# Changing a minibinder against a Paenibacillus lentus adhesin

The target was an adhesin from Paenibacillus lentus, possibly a single domain of it: MPPIVQSRINISNDGFKHVVQEHFSTKNKSQFTISQDELRTILSDKNVVSTPVTRTLDSADGIRYVREVTLNKPIGTDKFNDFNPTSTMTILTDSHGNLVTASPGIIK

The starting design was an 87-residue minibinder: DQFLMTIQFVQMLIRIAENNPNPFEAHRYINIALFSAKSSRKKLKRKIKKHPSKKDKKYLKEVNKLLKKLKKLLKKVKKKEKKAHHH

Predicted starting complex, target first:
Amino acid sequence: MPPIVQSRINISNDGFKHVVQEHFSTKNKSQFTISQDELRTILSDKNVVSTPVTRTLDSADGIRYVREVTLNKPIGTDKFNDFNPTSTMTILTDSHGNLVTASPGIIK
Amino acid sequence: DQFLMTIQFVQMLIRIAENNPNPFEAHRYINIALFSAKSSRKKLKRKIKKHPSKKDKKYLKEVNKLLKKLKKLLKKVKKKEKKAHHH
């Protein structure tokens, strides 16, 4: 794992646009109930960035590095847990620390 | 108690949607609340069928009340969305 992966979450325009299109929508997916501005604040928080990358996921566009962060309040709904409210967020970054996506709940 | 937490969560989302002047954002919050409430209703019906409980029947009554309110609110918001598109 490159060192930059653990030390960096870059909120790229493309990554954040993907989050908005999927998780700030009416789609049948996990959806954020916090604002986009609050999400940007969370993704920039030093405690969130320092959250250990514990696993990887393979994708067509490369390896994704996973952070699973538990916050102090519900931040959305988790499609994979009955659309229940969740305080957990999953953050995916690429090998350069660029944001790929973020979703309420756990991504398997 | 997950059912109580879901009821309170749905109530909060209804308030957010009712106070949101943007009908497209209000629609999004209503949709989130609908998915959560419908999932809880399904689980409550299954749980009550296996193990009838006065507490769970009260929860089911409240969830059904919230679903009825959400469906009415959705119709109202969809009308507002149609007016916003007429330009």

The site had two parts. One ran from the target's helical H23 through loop residues F24 to N28 and Q31 to I34. The other comprised P74 and D82 in loops, and T77, F83, N84 and P85 in strands. The binder faced them with helix 1, carrying Q2, F9 and L13, and helix 2, which made contacts from R28 to K43.

All structures here were modelled, and binding effects were predicted by scoring those interfaces, without any measurement. Each mutant was built on the best design so far and compared with it.

## Q2M/F9M

With Q2M/F9M in helix 1, the modelled interface improved. Binder Q2 had packed against target N84, and methionine reached P85 as well. M9 kept the phenylalanine's contacts with target T77 and P85 but left T33, as did binder Y29. Flexible, nonpolar methionine may suit the surface around the proline ring, though neither change could be credited alone. Both were carried forward.

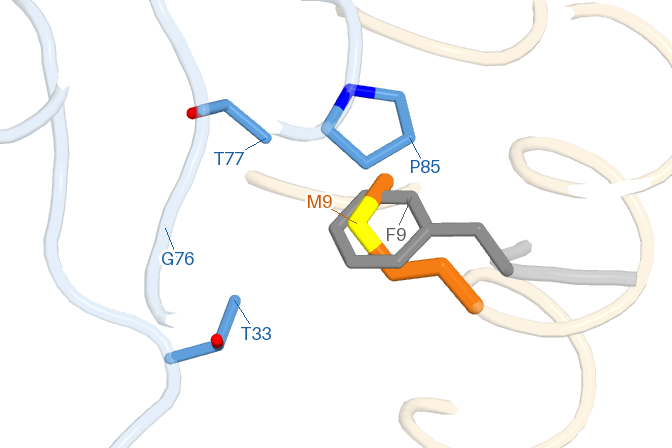
F9M beside target T33, T77 and P85, with the old side chain in gray, the new one in orange and target residues in blue. Here and below, any dashes link polar atoms that lie close in one sampled model; a bond that most other predictions lack is treated as absent in the text.

## T6W/K43W

The calculation strongly disfavored T6W/K43W. Binder T6 had only grazed target N84 and P85, while K43 had formed a salt bridge with D82. The mutant could not be docked with confidence, so its contacts were unknown. Losing the charge pair or crowding the interface with tryptophan could each have been responsible.

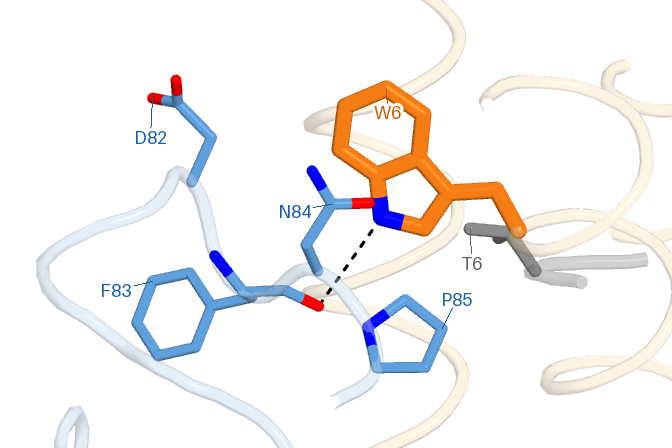
T6W with target D82, F83, N84 and P85.

## F35R

F35R, in helix 2, gave a better predicted binder. Phenylalanine had rested against target N28 and F83. Arginine preserved that packing and added hydrogen bonds to N28 and the backbone of T26 and K27, although binder N31 lost its own bond to T26. Arginine's long stem and hydrogen-donating tip seemed well suited to a spot where an aromatic ring adjoined a polar loop. The change was kept, making Q2M/F9M/F35R the best design so far.

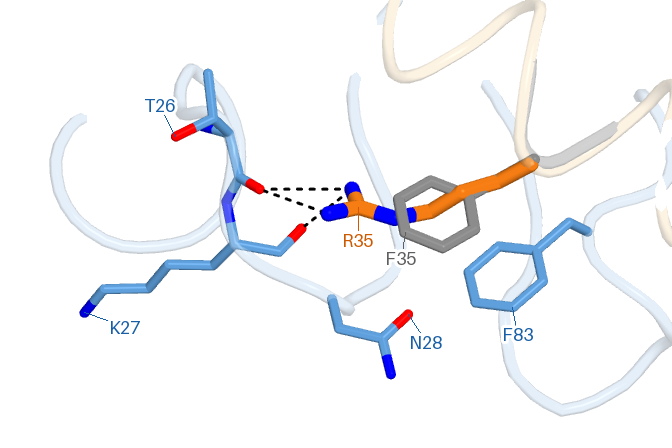
F35R with target T26, K27, N28 and F83.

## M9F/K50A

The modelled interface deteriorated with M9F/K50A. The restored phenylalanine added target T33 and P74 to its contacts, and binder Y29 returned to T33. However, binder M2 slipped off target P85, and binder S36 stopped packing against target F83. Position 50 had no stable contact with either side chain, so any effect there was probably indirect.

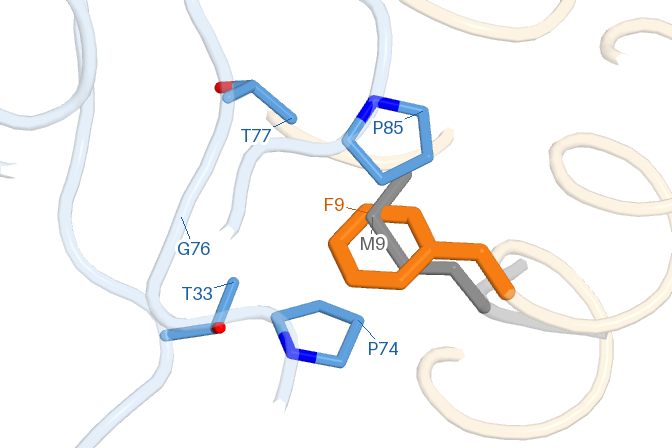
M9F with target T33, P74, T77 and P85.

## R35Y

R35Y was expected to reduce affinity. Tyrosine packed against target N28 and F83, much as the original phenylalanine had, but made none of arginine's hydrogen bonds to the loop. Its hydroxyl, fixed on a rigid ring, was apparently no substitute for arginine's mobile tip.

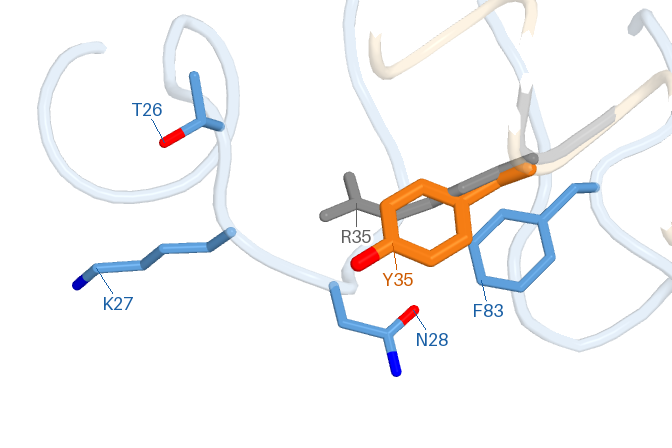
R35Y with target T26, K27, N28 and F83.

## T6S/R35K

T6S/R35K was a poorer predicted binder. Binder S6, like threonine, only brushed target N84 and P85. K35 retained the packing and the hydrogen bond to target N28, but not the backbone bonds to T26 and K27. Binder N31 regained its bond to T26, while M2 lost target P85. This mutant alone could not show which change was costly.

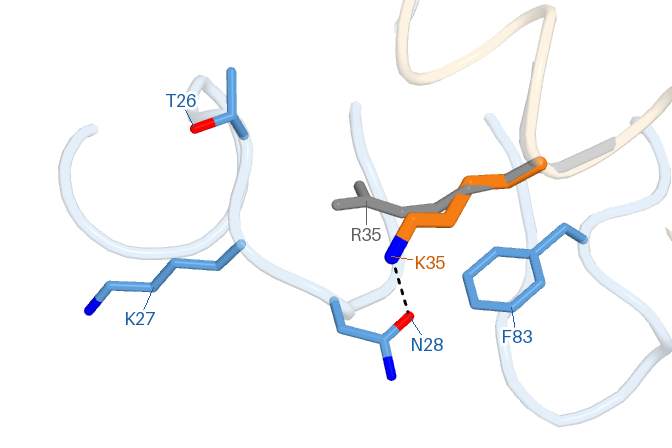
R35K with target T26, K27, N28 and F83.

## L13Q/R28L

With L13Q/R28L, the modelled interface deteriorated sharply. Binder Q13 still lay against target T33, as leucine had. Binder R28 had packed on target F24 and S25 and hydrogen-bonded to the backbone of F32, whereas the shorter, nonpolar leucine touched only S25 and T26. Binder M2 and I32 also lost target P85 and T77, respectively, suggesting a wider shift.

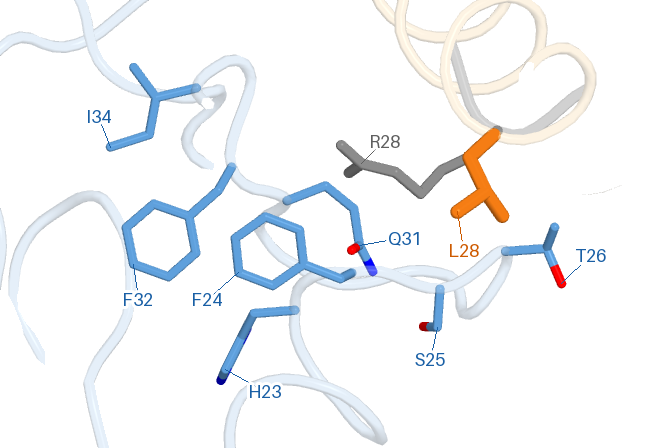
R28L with target F24, S25, T26 and F32.

## R35K

R35K alone left predicted affinity essentially unchanged, and R35 stayed. Lysine packed against target N28 and F83 and hydrogen-bonded to N28 and the K27 backbone. Binder N31 took over the bond to T26, perhaps compensating, though S36 no longer packed on F83. This pointed toward T6S as the liability in T6S/R35K, even though serine's own contacts offered no explanation.

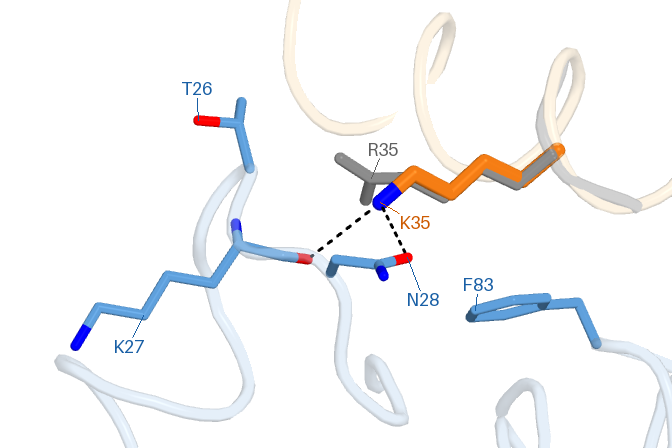
R35K with target T26, K27, N28 and F83.

## M9F/N31I

The calculation rated M9F/N31I about level with the best design so far, and neither change was kept. Binder F9 again added target T33 and P74, while I31 packed against T26 as asparagine had. Binder R28 gained T26 and Y29 gained T33, but S36 lost its packing on F83. Phenylalanine at position 9 was thus tolerated in this pairing.

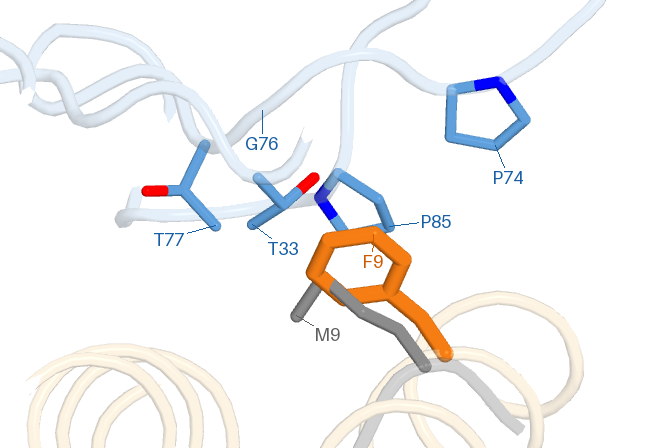
M9F with target T33, P74, T77 and P85.

## T6K

T6K was disfavored by the calculation. Where binder T6 had hardly met the target, lysine packed against N84 and hydrogen-bonded to it and to the D82 backbone. Binder S36 lost its packing on target F83. The new bonds may not have repaid the cost of immobilizing a flexible, charged side chain and stripping away its water.

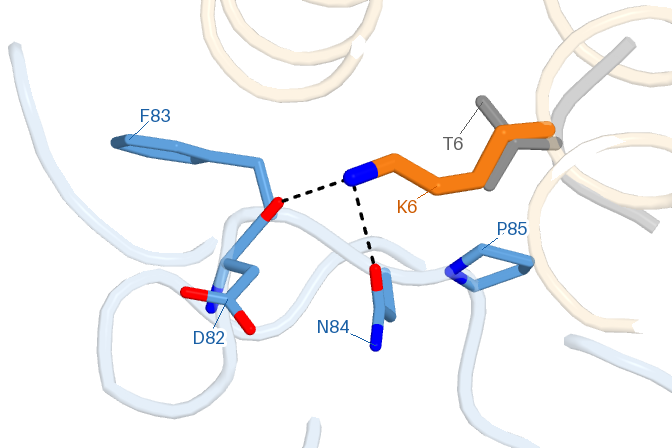
T6K with target D82, F83, N84 and P85.

## R28Y

R28Y made a much poorer predicted binder. Tyrosine retained the packing on target F24 and S25 and the bond to the F32 backbone, and added a bond to the H23 backbone. Binder T6 gained a hydrogen bond to target N84, while M2 lost P85 and I32 lost T77. The local contacts did not explain so large a drop, but arginine's charge or flexible shape may have helped seat the binder.

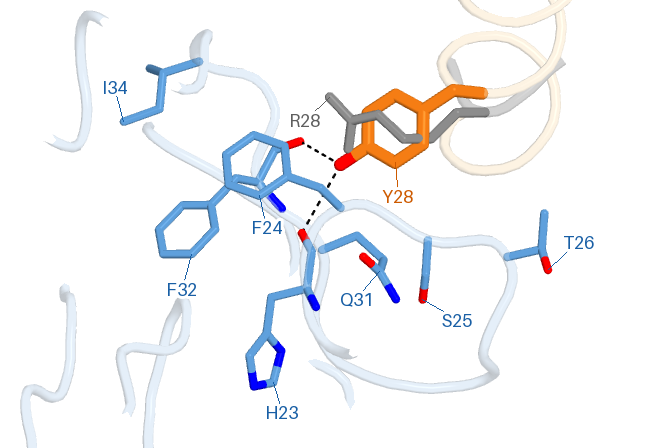
R28Y with target H23, F24, S25 and F32.

## R28G

R28G was expected to reduce affinity greatly. Without a side chain, binder position 28 only skimmed target S25 and T26, giving up F24 and the bond to F32. Binder M2 lost target P85, and I32 lost T33. Glycine may also have loosened helix 2.

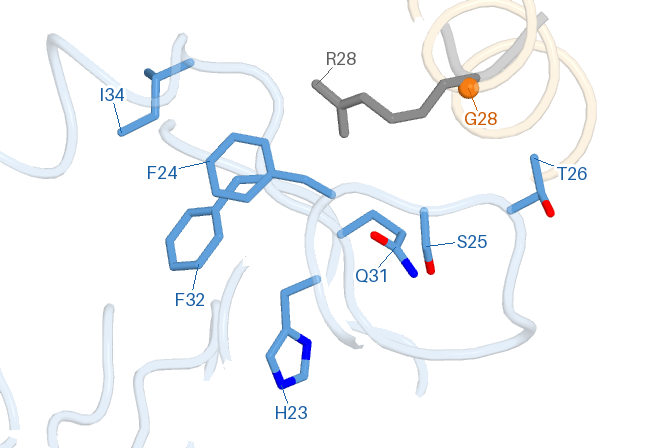
R28G with target F24, S25, T26 and F32.

## R28F

The calculation heavily disfavored R28F, and no reliable binding arrangement emerged. Phenylalanine has no side-chain donor to replace arginine's bond to the target F32 backbone. Yet tyrosine had kept that bond and also fared badly, so arginine probably supplied more than a hydrogen bond.

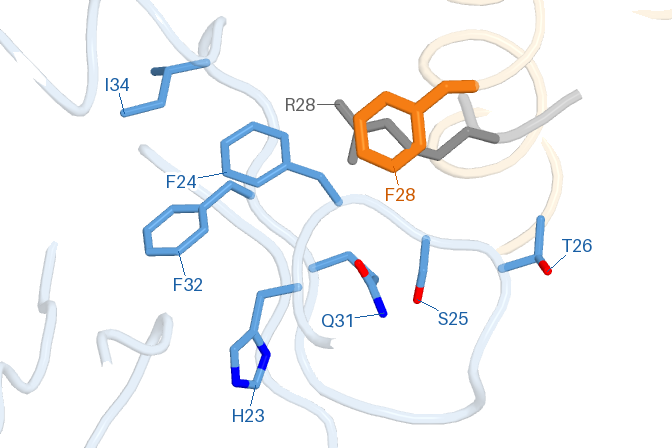
R28F with target F24, S25 and F32.

## R28L/R35K

R28L/R35K led the modelled interface to deteriorate. Binder L28 held on to target S25 but lost F24 and F32. K35 bonded to target K27 and N28 and packed on F83, without arginine's T26 bond or N28 packing. Since R35K alone had been neutral, R28L was the likelier cause.

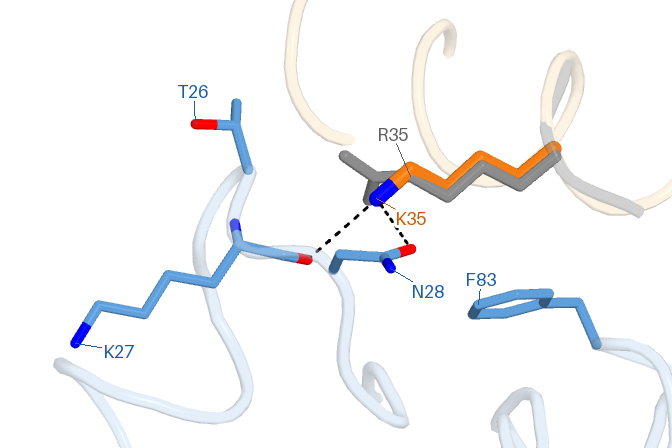
R35K with target T26, K27, N28 and F83.

## L13I/R35T

L13I/R35T made little difference to predicted affinity and was not adopted. Binder I13 drew back from target T33, and the short T35 kept only its packing on F83. Binder M2, I32 and S36 also lost some packing. Meanwhile, binder Y29 regained its packing and backbone bond at target T33, and N31 bonded to T26. Those gains may have offset the losses, suggesting that the loop could be held without hydrogen bonds from position 35.

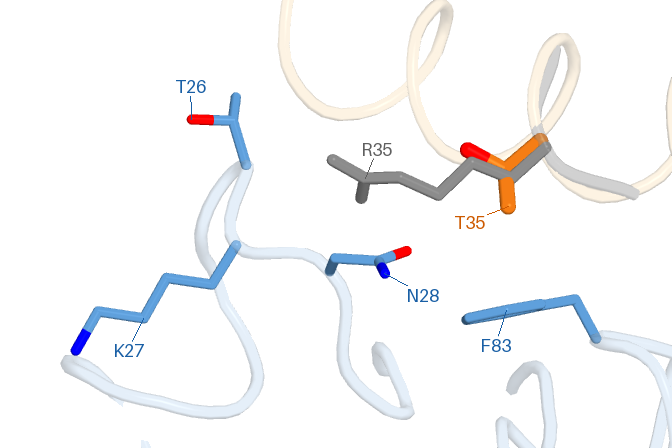
R35T with target T26, K27, N28 and F83.

## M9Y/K43R

M9Y/K43R gave a poorer predicted binder. Binder Y9 hydrogen-bonded to target T33 and packed on T33, P74 and P85, but left T77. R43 preserved the salt bridge to target D82 and added a bond to N84. Binder T6 also bonded to N84 and Y29 to T33, while M2 lost P85. The lost packing may have outweighed the new polar contacts, though the two changes could not be separated.

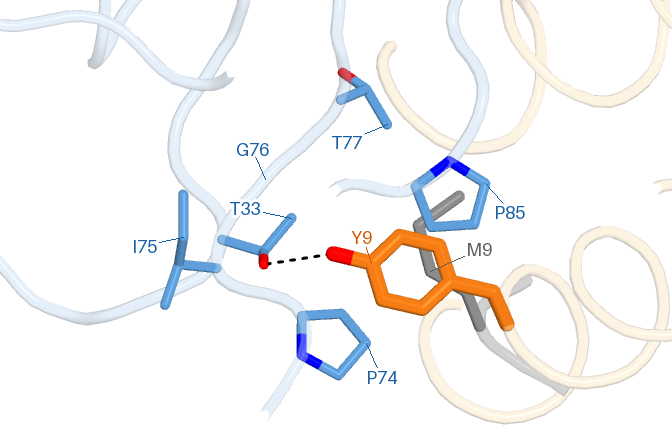
M9Y with target T33, P74, T77 and P85.

## M9L

The modelled interface deteriorated with M9L. Leucine still touched target P85 but no longer reached T77, and binder M2 and S36 lost their packing on P85 and F83, respectively. Being nonpolar was apparently not enough at position 9, where the shorter, branched leucine could not span the same surface as methionine.

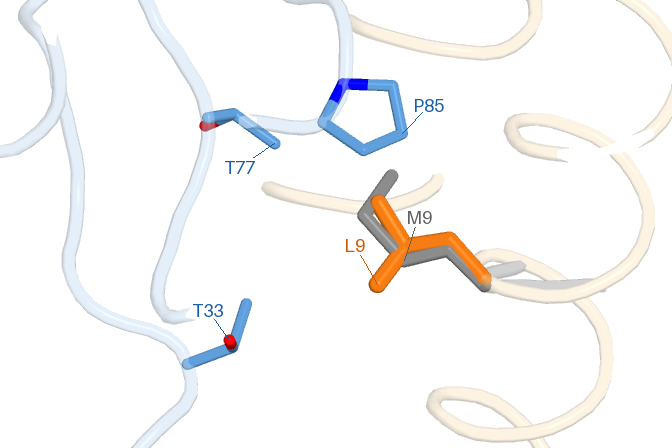
M9L with target T33, T77 and P85.

## I32V/S39G

I32V/S39G was predicted to reduce affinity. Binder V32, a carbon smaller than isoleucine, kept target Q31 and T77 but lost T33. Binder S39 had packed against target D82 and hydrogen-bonded to its backbone, whereas glycine scarcely touched it. Both changes trimmed helix 2's contact surface, and either could have contributed.

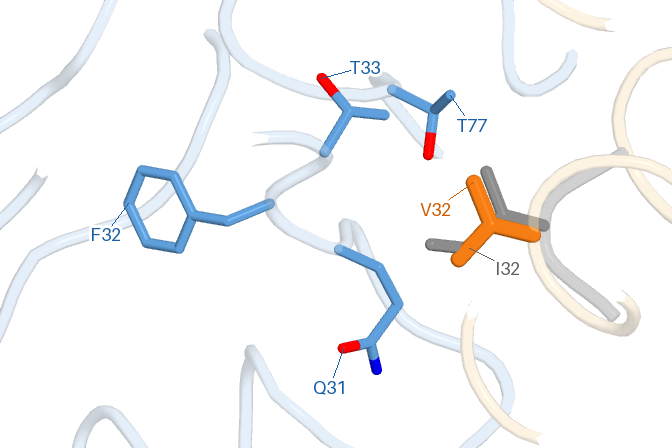
I32V with target Q31, F32, T33 and T77.

## M2H/M5N

M2H/M5N was strongly disfavored by the calculation. Binder M2 had packed on target N84 and P85, but histidine only brushed N84. Binder M5 had lightly touched target P74 and P85, and asparagine kept just a faint contact with P85. Making both positions polar probably removed useful nonpolar cover from this patch.

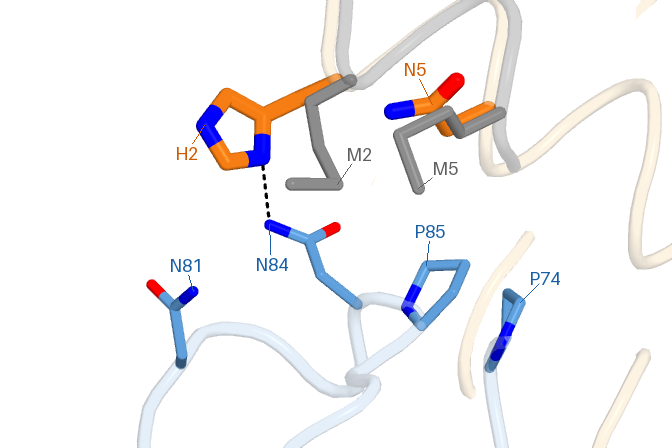
M2H and M5N with target P74, N81, N84 and P85.

## The best design and what the target wanted

The best design overall was Q2M/F9M/F35R, a far better predicted binder than the start, with a confidently modelled interface: DMFLMTIQMVQMLIRIAENNPNPFEAHRYINIALRSAKSSRKKLKRKIKKHPSKKDKKYLKEVNKLLKKLKKLLKKVKKKEKKAHHH

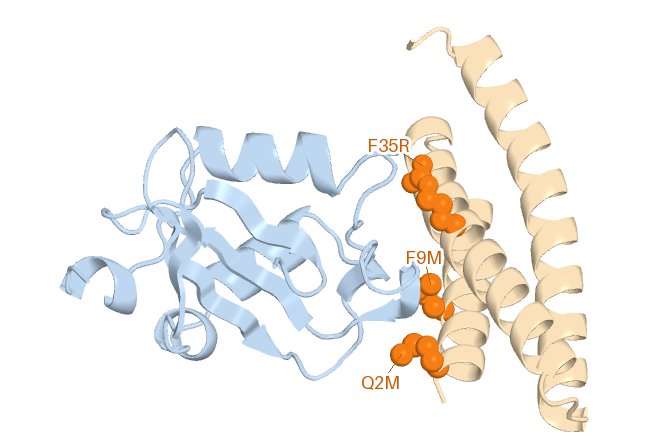
The final complex, with the target in pale blue, the binder in pale orange and the side chains changed from the start as orange spheres.

On helix 2, the predictions most clearly favored arginine at binder position 28, against target F24, S25 and the F32 backbone. Every mutant that replaced it lost ground. Position 35 was more forgiving: arginine or lysine suited target N28, F83 and the nearby loop backbone better than aromatic rings did, and threonine was tolerated alongside L13I. With evidence only from paired changes, the predictions also favored keeping binder I32 against target Q31, T33 and T77, and the hydrogen-bonding S39 and positively charged K43 at target D82.

On helix 1, the predictions favored nonpolar side chains with enough reach: methionine at position 2 over target N84 and P85, and at position 9 over T77 and P85, where phenylalanine was tolerated in one pairing. L13 remained against target T33. They argued against leucine at 9, polar residues at 2 and 5 together, and each tested replacement of T6. Above all, they disfavored trading away R28, and they did not reliably reward extra hydrogen bonds that came with a loss of existing packing.